Mutations in an antibody Fv against a bacterial DUF2203 domain-containing protein

Target, a DUF2203 domain-containing protein: MGSPQDPRVFSLAEARTLFPLVRGITARTADELAPVQRQLKVLPRRSPELQAAEQRYQAIVGAWVNKMRRLGLVVKGLWLVDFDTGDGYLCWKYPELKLGHYHGYDEGFAGRRPLDEVLETQDPDWARY

Starting Fv, with VH and VL each numbered sequentially: VH: QITLKESGPTLVKPTQTLTLTCTFSGFSLSTSDGGDSWIRQPPGKALEWLASIIRNDRKLNNPSLKSRLTVTKDTSKNQVVLTMTNMDPVDTATYYCARFDDTGFPDTKAAIWGQGTLVTVSS VL: DIQMTQSPSSLSTSVGDRVTITCRASQDILDFLAWYQQKPGKAPKLLIYAAGRLQSGVASRFSGSGSGTDFTFTISSLQPEDVATYFCQQTDSYPLTFGQGTKLEIK

Here is the predicted structure of the unmutated complex.
């Protein structure tokens, strides 16, 4: 397991072991953020309440980003994380139920494919265990 | 506080190799999670991405130019270097280095661009 | 490659008018889209990231919206200093790709 400053590379088994924790943290954070997001849509511009809601939004998201980074994940956006495999990314977006997609380093969300299809057609090194 | 500055020749003859250096100030490449990119803009035309060094020092080159491009990173000098072989007059453009932070949201830092350097390819 | 189609290519309107520029991605890019302002001889300046997030220090008259494939950039009340070319850019995948630009002028 690499340090937080070093790139972490996952096997499929390692990613699947960590995934329930990632999903749980993300689900709780999304629940915490939901009322703040609703406030941001309705509060008047330049109100003190809007500024406070924006600060709370940034604090909640920042804590989630820091937790994901400490687990060795690449954060692409809200709520999108990648597990680096050494030749591409296992890609997960909350609220997807499983870690079920993969894409190369040059691809993003647009280019991701079902993981089962990748395993069946490519037999990658990171999935061998 | 963070600035990027491109340096290198402004005039290159056809077939020569262009070497451009991007020097970072106010930021250390050794601690970076973001992507460092070279992008060019021919006069009056759209921006074109050339190459990047992304997370884990992985290198990506524009497929239409990949055999001509080499990008390297020298963390001791805080520099990213682009080498582009076999220059042609159609490669005349302003060349930018840019840093795209692909970590964090909404605290993702804005893309930071150098001021650009015009490279003219002419006999 | 993800193609970014921007419209209109040019626009001439009056100070105080609302300006709308659209950008379409050839594939679903979620909200991985940025808007830039570029003045002659200058590097692009980031205005909007993540489709709708205003960059720090950017005037509140600028806004963005959209997700997936269809995106809109708006200037609520055009000012003289807003004369520039505006570009969208997708940040989802490589090659990074840019819209062709919209040249904005004042009548």
């Amino acid at each position: 397991m690499g340090s937080p400053q070093d790139p972490r590379v996952f096997s499929l088994a390692e990613a699947r072991t960590l995934f329930p924790l990632v999903r749980g943290i993300t689900a709780r954070t999304a629940d915490e953020l939901a009322p703040v997001q609703r406030q941001l849509k309705v509060l008047p511009r330049r109100s003190p309440e809007l500024q406070a809601a924006e600060q709370r939004y940034q604090a909640i998201v920042g804590a989630w980003v820091n937790k994901m980074r400490r687990l060795g994940l690449v954060v692409k956006g809200l709520w999108l994380v990648d597990f680096d495999t050494g030749d591409g990314y296992l890609c997960w977006k909350y609220p997807e139920l499983k870690l079920g997609h993969y894409h190369g380093y040059d691809e993003g969300f647009a280019g991701r494919r079902p993981l089962d299809e990748v395993l069946e057609t490519q037999d990658p090194d990171w999935a061998r265990y | 506080q963070i600035t990027l500055k491109e340096s290198g020749p402004t005039l290159v003859k056809p077939t020569q190799t262009l070497t451009l250096t991007c020097t970072f100030s106010g930021f250390s490449l050794s601690t970076s999670d973001g992507g460092d990119s070279w992008i060019r803009q021919p006069p009056g035309k759209a921006l074109e991405w050339l190459a990047s060094i992304i997370r884990n020092d992985r290198k990506l080159n524009n497929p239409s130019l990949k055999s001509r491009l080499t990008v390297t990173k020298d963390t001791s000098k805080n520099q990213v270097v682009l080498t582009m072989t076999n220059m042609d007059p159609v490669d005349t453009a302003t060349y930018y280095c840019a840093r795209f932070d692909d970590t964090g949201f909404p605290d993702t830092k804005a893309a930071i661009w150098g001021q650009g350097t015009l490279v003219t390819v002419s006999s | 490659d993800i193609q970014m189609t921007q419209s209109p290519s040019s626009l001439s309107t009056s100070v105080g008018d609302r300006v709308t520029i659209t950008c379409r991605a050839s594939q679903d890019i979620l909200d991985f889209l940025a808007w830039y302002q570029q003045k002659p001889g200058k590097a692009p300046k980031l205005l909007i990231y993540a489709a709708g997030r205003l960059q720090s220090g950017v005037a509140s008259r600028f806004s963005g919206s959209g997700s997936g494939t269809d995106f809109t950039f708006t200037i609520s009340s055009l000012q003289p200093e807003d004369v520039a070319t505006y570009f969208c850019q997708q940040t989802d995948s490589y090659p990074l790709t840019f819209g062709q630009g919209t040249k904005l002028e004042i009548k």

No binder here was made or tested; all structures and binding effects are predictions.

1. In the presence of phenylalanine in place of VH Gly104, methionine in place of VL Asp28 and isoleucine in place of VL Tyr94, predicted binding appeared greatly diminished relative to the starting parent. Tyr94, in CDR-L3, had lain against target Asp106 and shared a backbone hydrogen bond with it, while the other two only grazed the target. The variant could not be placed reliably, so the responsible mutation remained unknown.

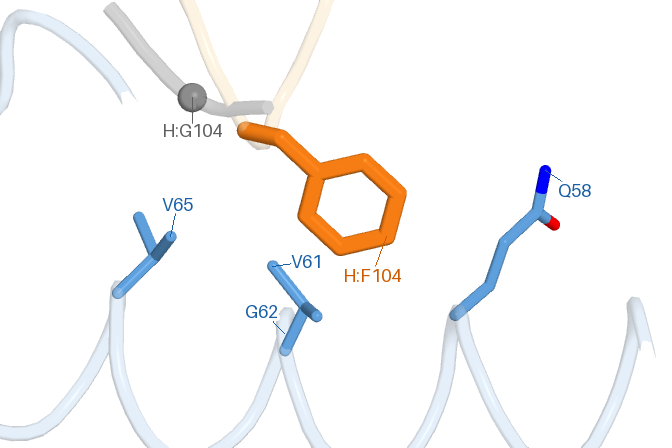
Phenylalanine (orange) in place of VH Gly104 (gray), with target Gln58, Val61, Gly62 and Val65 in blue. These views use one predicted model apiece and draw its polar contacts as dashes; the text goes by what most predictions agree on, which may be fewer bonds.

2. The binder with glutamate in place of VH Thr108 was predicted to underperform the parent by a wide margin. This CDR-H3 threonine had made no lasting contact, and the variant had no dependable binding mode. The contacts did not explain the loss.

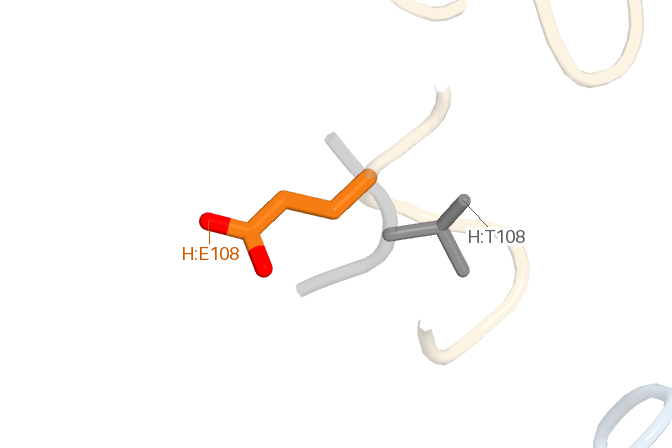
Glutamate in place of VH Thr108, with no target residue near enough to show.

3. With isoleucine in place of VH Asp102, tyrosine in place of VL Phe32 and methionine in place of VL Asp92, modelled association seemed to deteriorate sharply. Asp102 had formed a salt bridge with target Lys76, Phe32 had rested on target Lys76 and Leu80, and Asp92 had hydrogen-bonded to the target backbone at Phe109 and Ala110. No convincing complex emerged, possibly because nonpolar side chains cannot reproduce the aspartates' interactions.

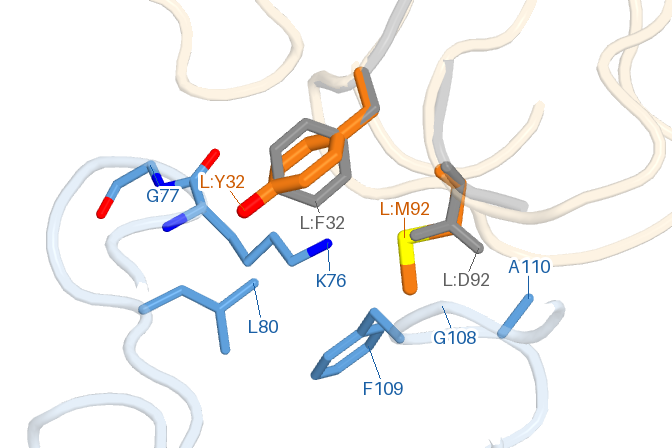
Methionine in place of VL Asp92 and tyrosine in place of VL Phe32, overlaid on the parent pose near target Lys76, Leu80 and Phe109.

4. Leucine in place of VH Asp33, arginine in place of VH Ile54 and lysine in place of VH Asp107 were together a large loss for predicted binding. The original residues had only brushed target Arg69, Tyr105 and Gln58, respectively, and the variant's placement was uncertain. The shift toward positive charge may have mattered, but such faint contacts explained little.

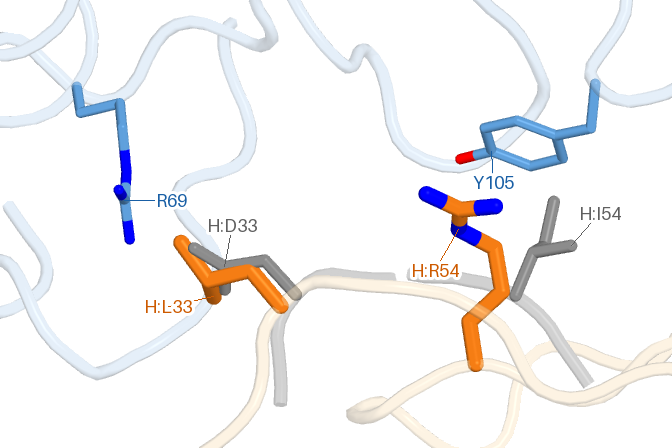
Leucine in place of VH Asp33 and arginine in place of VH Ile54, overlaid on the parent pose near target Arg69 and Tyr105.

5. Isoleucine in place of VH Arg55, tryptophan in place of VL Leu30 and glutamine in place of VL Phe32 seemed to diminish predicted affinity severely. Arg55 had leaned on target Val74, Leu30 on target Lys93 and Phe109, and Phe32 on target Lys76 and Leu80. Altering size or polarity at three packing sites probably spoiled the fit, and no clear pose remained.

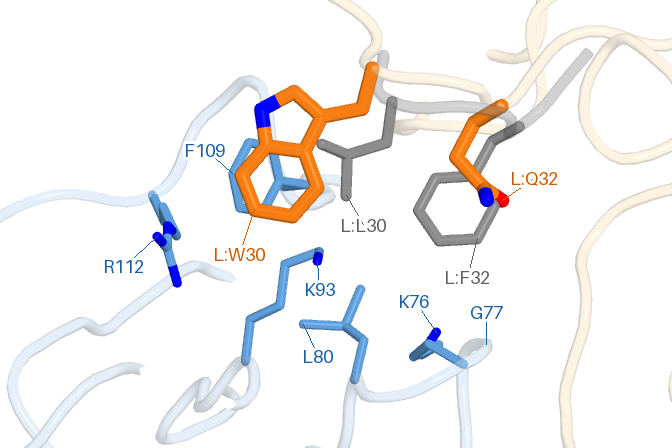
Tryptophan in place of VL Leu30 and glutamine in place of VL Phe32, overlaid on the parent pose near target Lys76, Leu80, Lys93 and Phe109.

6. The computed effect of threonine in place of VL Ser93, judged against the parent, was a large reduction in binding. This CDR-L3 serine had sat against target Glu107, whereas the variant found no settled position. Threonine adds only a branching methyl group, which suggested little spare room there.

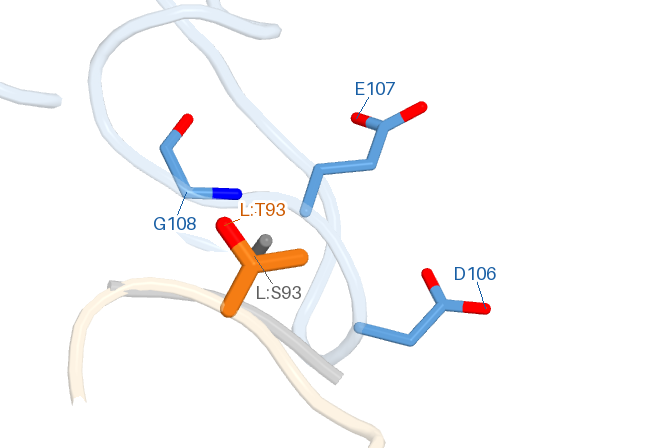
Threonine in place of VL Ser93, beside target Asp106, Glu107 and Gly108.

7. In the presence of tyrosine in place of VH Arg58, predicted binding appeared much diminished. This CDR-H2 arginine had formed a salt bridge with target Asp84 while lying against and hydrogen-bonding to target Tyr105. The variant gave no reliable complex, perhaps because a rigid, neutral ring could not replace a flexible cation near that acid.

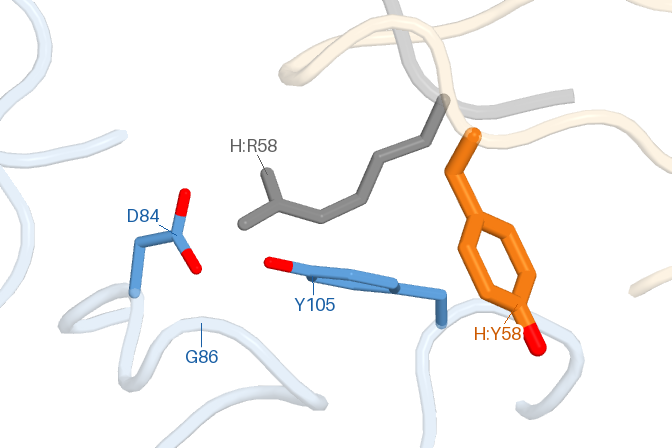
Tyrosine in place of VH Arg58, with target Asp84, Gly86 and Tyr105.

8. The binder with glycine in place of VH Asp33, tyrosine in place of VH Ile54 and tryptophan in place of VL Phe32 fell far short of the parent in predicted binding. Only Phe32, in CDR-L1, had made substantial contact. A larger ring might have crowded target Lys76 and Leu80, but three mutations and an uncertain pose left the cause open.

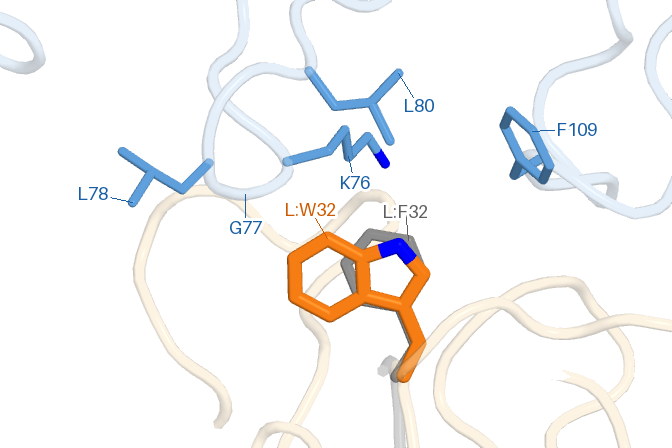
Tryptophan in place of VL Phe32, overlaid on the parent pose near target Lys76, Leu78, Leu80 and Phe109.

9. With alanine in place of VL Ser93, modelled association seemed to improve, and this variant became the parent. Alanine kept the contact with target Glu107, although VL Gln27 lost its contact with target Ala110. Taken with the threonine result, this suggested that a smaller side chain without a hydroxyl fitted this target loop better.

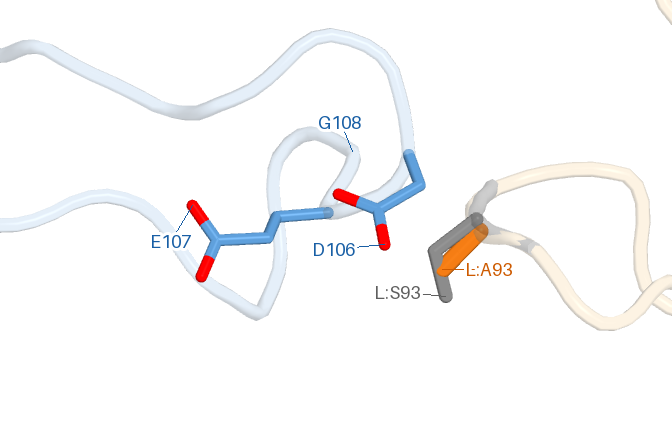
Alanine in place of VL Ser93, beside target Asp106, Glu107 and Gly108.

10. Aspartate in place of VL Phe32 was a large loss for predicted binding. The ring had covered target Lys76 and Leu80, and without it the Fv could not be positioned with confidence. Although aspartate could in principle pair with the lysine, nonpolar packing apparently mattered more.

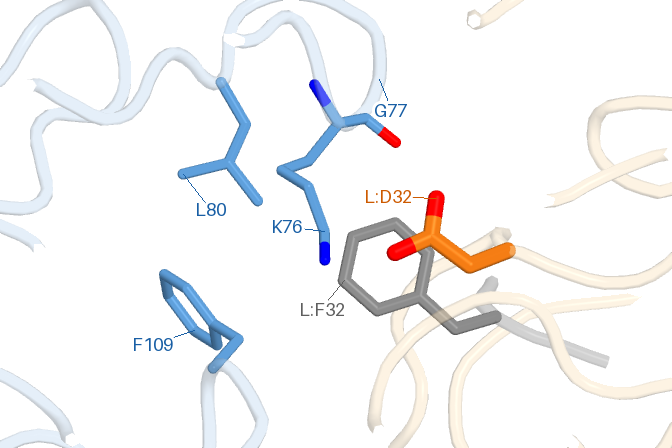
Aspartate in place of VL Phe32, with target Lys76, Leu80 and Phe109.

11. Serine in place of VH Thr103 seemed to leave predicted affinity intact, and the parent was kept. This CDR-H3 threonine had made no persistent contact, while serine just reached target Arg69. Elsewhere, VL Arg53 gained a salt bridge with target Glu54, without evident benefit.

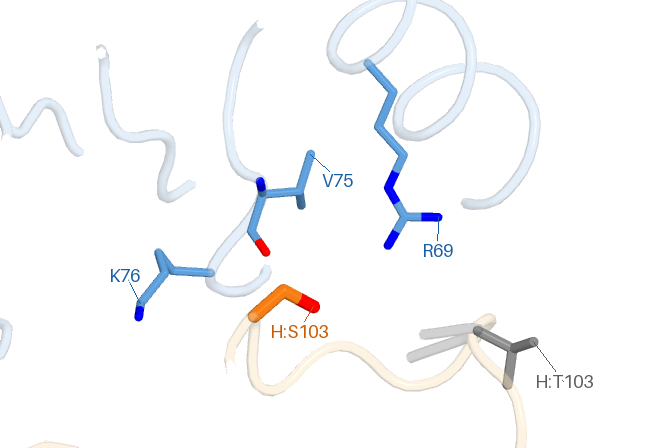
Serine in place of VH Thr103 near target Arg69, Val75 and Lys76, with the parent overlaid on the variant's pose.

12. The predicted effect of phenylalanine in place of VL Arg53 on binding was neutral, so the parent stayed. This CDR-L2 arginine had both hydrogen-bonded to and rested on target Tyr57. Phenylalanine kept only the packing, suggesting that the hydrogen bond was dispensable or offset by aromatic contact.

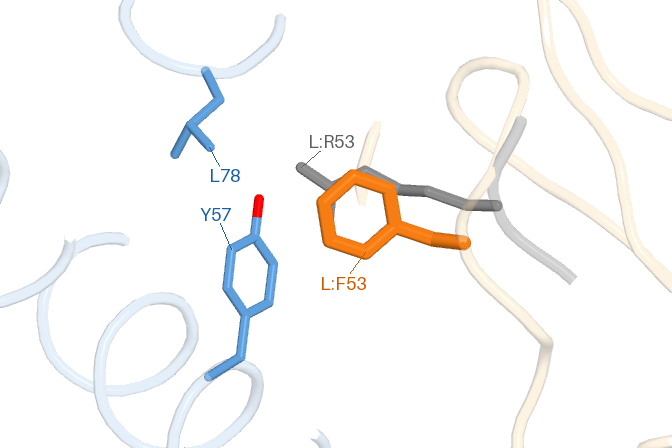
Phenylalanine in place of VL Arg53, with target Tyr57 and Leu78.

13. In the presence of leucine in place of VH Asn56, lysine in place of VH Arg58 and leucine in place of VH Phe105, predicted binding appeared unaffected, and none was adopted. Leu56 settled against target Pro7, which asparagine had only skimmed. Lys58 lost the salt bridge to target Asp84 but stayed against target Tyr105 and hydrogen-bonded to the backbone of target Gly86. Leu105 retained target Val61, Gly77 and Leu78 but not Lys76. VH Arg55 also bonded to the backbone of target Arg8, and VL Arg53 paired with target Glu54. Gains and losses may have cancelled.

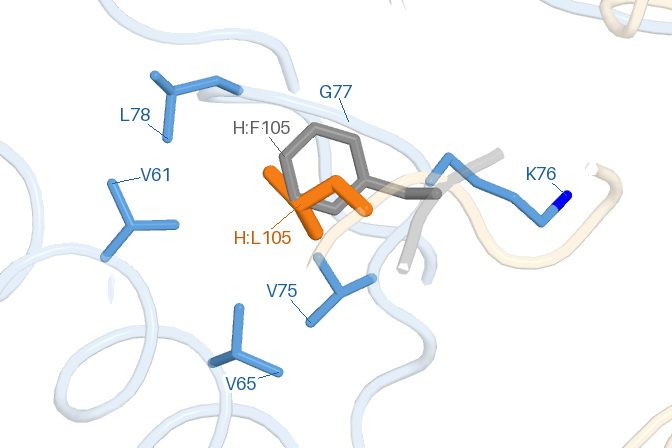
Leucine in place of VH Phe105, with target Val61, Lys76, Gly77 and Leu78.

14. The binder with tyrosine in place of both VH Leu60 and VL Asp28, and phenylalanine in place of VL Arg53, was predicted to underperform the parent badly. Leu60 had lightly touched target Tyr105 and Asp106, and Asp28 target Ala110. No trustworthy pose resulted. Since Phe53 alone had been tolerated, suspicion fell on one or both bulky tyrosines, or on the combination.

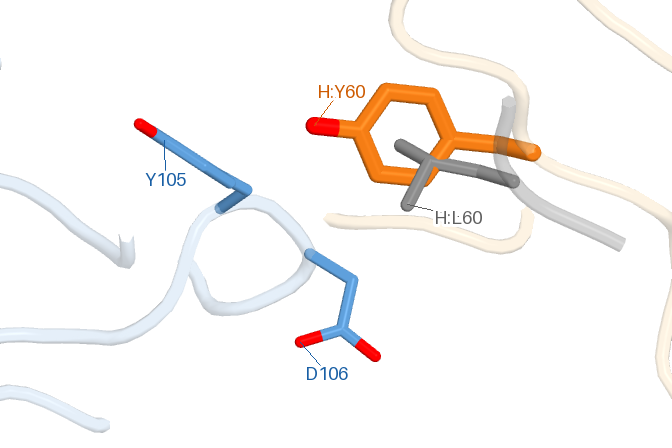
Tyrosine in place of VH Leu60, beside target Tyr105 and Asp106.

15. With aspartate in place of both VH Asn56 and VH Phe105, and asparagine in place of VL Phe32, modelled association seemed to deteriorate greatly. Between them, the two rings had covered target Val61, Lys76, Gly77, Leu78 and Leu80. Small polar replacements probably forfeited that packing, and Asp56 may have repelled target Asp6 and Asp84, though the complex was too uncertain to tell.

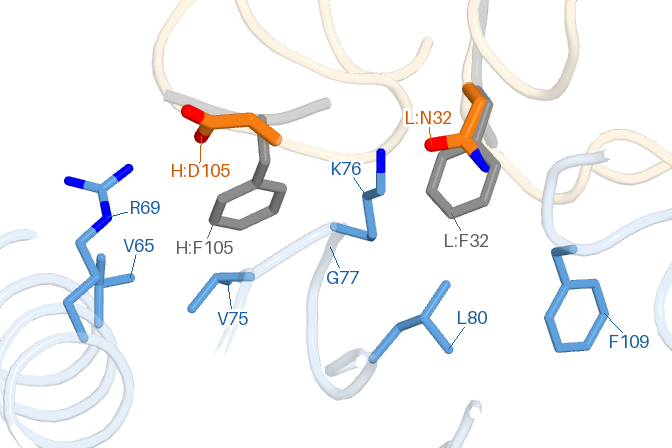
Aspartate in place of VH Phe105 and asparagine in place of VL Phe32, overlaid on the parent pose near target Val65, Lys76, Gly77 and Leu80.

16. Aspartate in place of VH Lys109, glutamate in place of VL Asp92 and serine in place of VL Ala93 were jointly a heavy loss for predicted binding. Lys109 had lacked stable contact, whereas Asp92 had touched target Gly108 and hydrogen-bonded to the backbone of target Phe109. Serine reversed the earlier favorable mutation, and the longer glutamate may have misplaced its carboxylate, but no reliable pose was available to check.

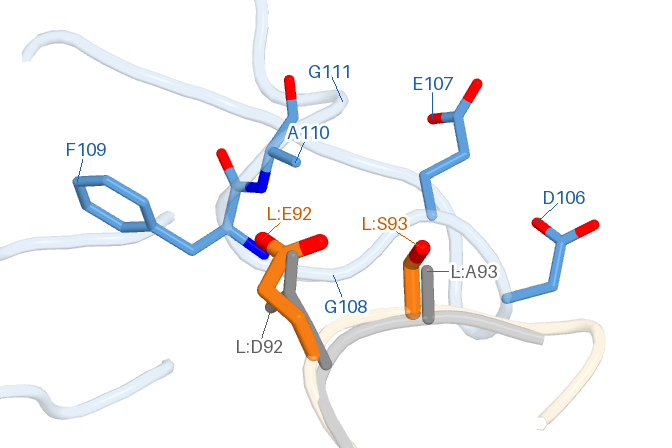
Glutamate in place of VL Asp92 and serine in place of VL Ala93, overlaid on the parent pose near target Glu107, Gly108 and Phe109.

17. Serine in place of both VH Asp33 and VH Thr103, with tyrosine in place of VH Phe105, seemed to enhance predicted affinity, and all three were kept. Ser33, in CDR-H1, met target Gln5, where aspartate had made no lasting contact, and Ser103 grazed target Arg69. VH Tyr105 retained only the packing against target Val61. VH Asn56 gained a hydrogen bond to the backbone of target Pro7, and VL Arg53 a salt bridge to target Glu54. Ser103 and that bridge had appeared before without benefit, pointing to the other mutations or the combination.

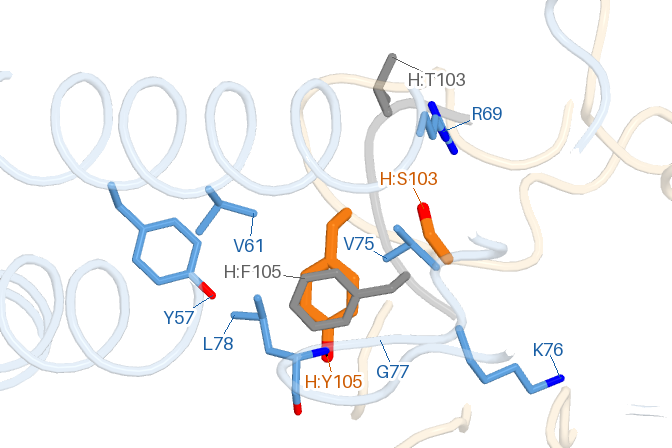
Tyrosine in place of VH Phe105 and serine in place of VH Thr103 near target Val61, Arg69 and Lys76, with the parent overlaid on the variant's pose.

Variant 17 was the best overall and was predicted to bind far better than the starting Fv. It carried VH Ser33, Ser103 and Tyr105, together with VL Ala93.

Final sequence: VH: QITLKESGPTLVKPTQTLTLTCTFSGFSLSTSSGGDSWIRQPPGKALEWLASIIRNDRKLNNPSLKSRLTVTKDTSKNQVVLTMTNMDPVDTATYYCARFDDSGYPDTKAAIWGQGTLVTVSS VL: DIQMTQSPSSLSTSVGDRVTITCRASQDILDFLAWYQQKPGKAPKLLIYAAGRLQSGVASRFSGSGSGTDFTFTISSLQPEDVATYFCQQTDAYPLTFGQGTKLEIK

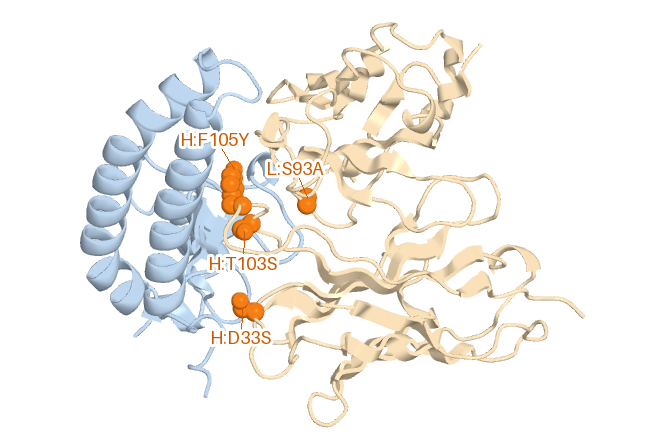
The final complex, with the target pale blue, the binder pale orange and side chains that differ from the start as orange spheres.

The predictions favored a close fit between CDR-L3 and target Asp106 through Phe109. VL Asp92 and Tyr94 supplied hydrogen bonds to the target backbone, though neither was mutated alone, and VL position 93 did best with a small alanine. In CDR-L1, VL Leu30 lay against target Lys93 and Phe109, and VL Phe32 against target Lys76 and Leu80. Every variant lacking that phenylalanine fared far worse, although only aspartate was tried alone.

In VH, the predictions favored a long, positive side chain at position 58, near target Asp84 and Tyr105, and an aromatic or sizeable nonpolar one at position 105, against target Val61. Serines at VH positions 33 and 103 were favored only as part of a combination, while VL position 53 accepted arginine or phenylalanine against target Tyr57.

The predictions argued against threonine at VL position 93, aspartate at VL position 32, tyrosine at VH position 58 and glutamate at VH position 108. They also favored caution at the edge of the interface, where large changes in bulk or charge repeatedly accompanied steep losses in modelled binding.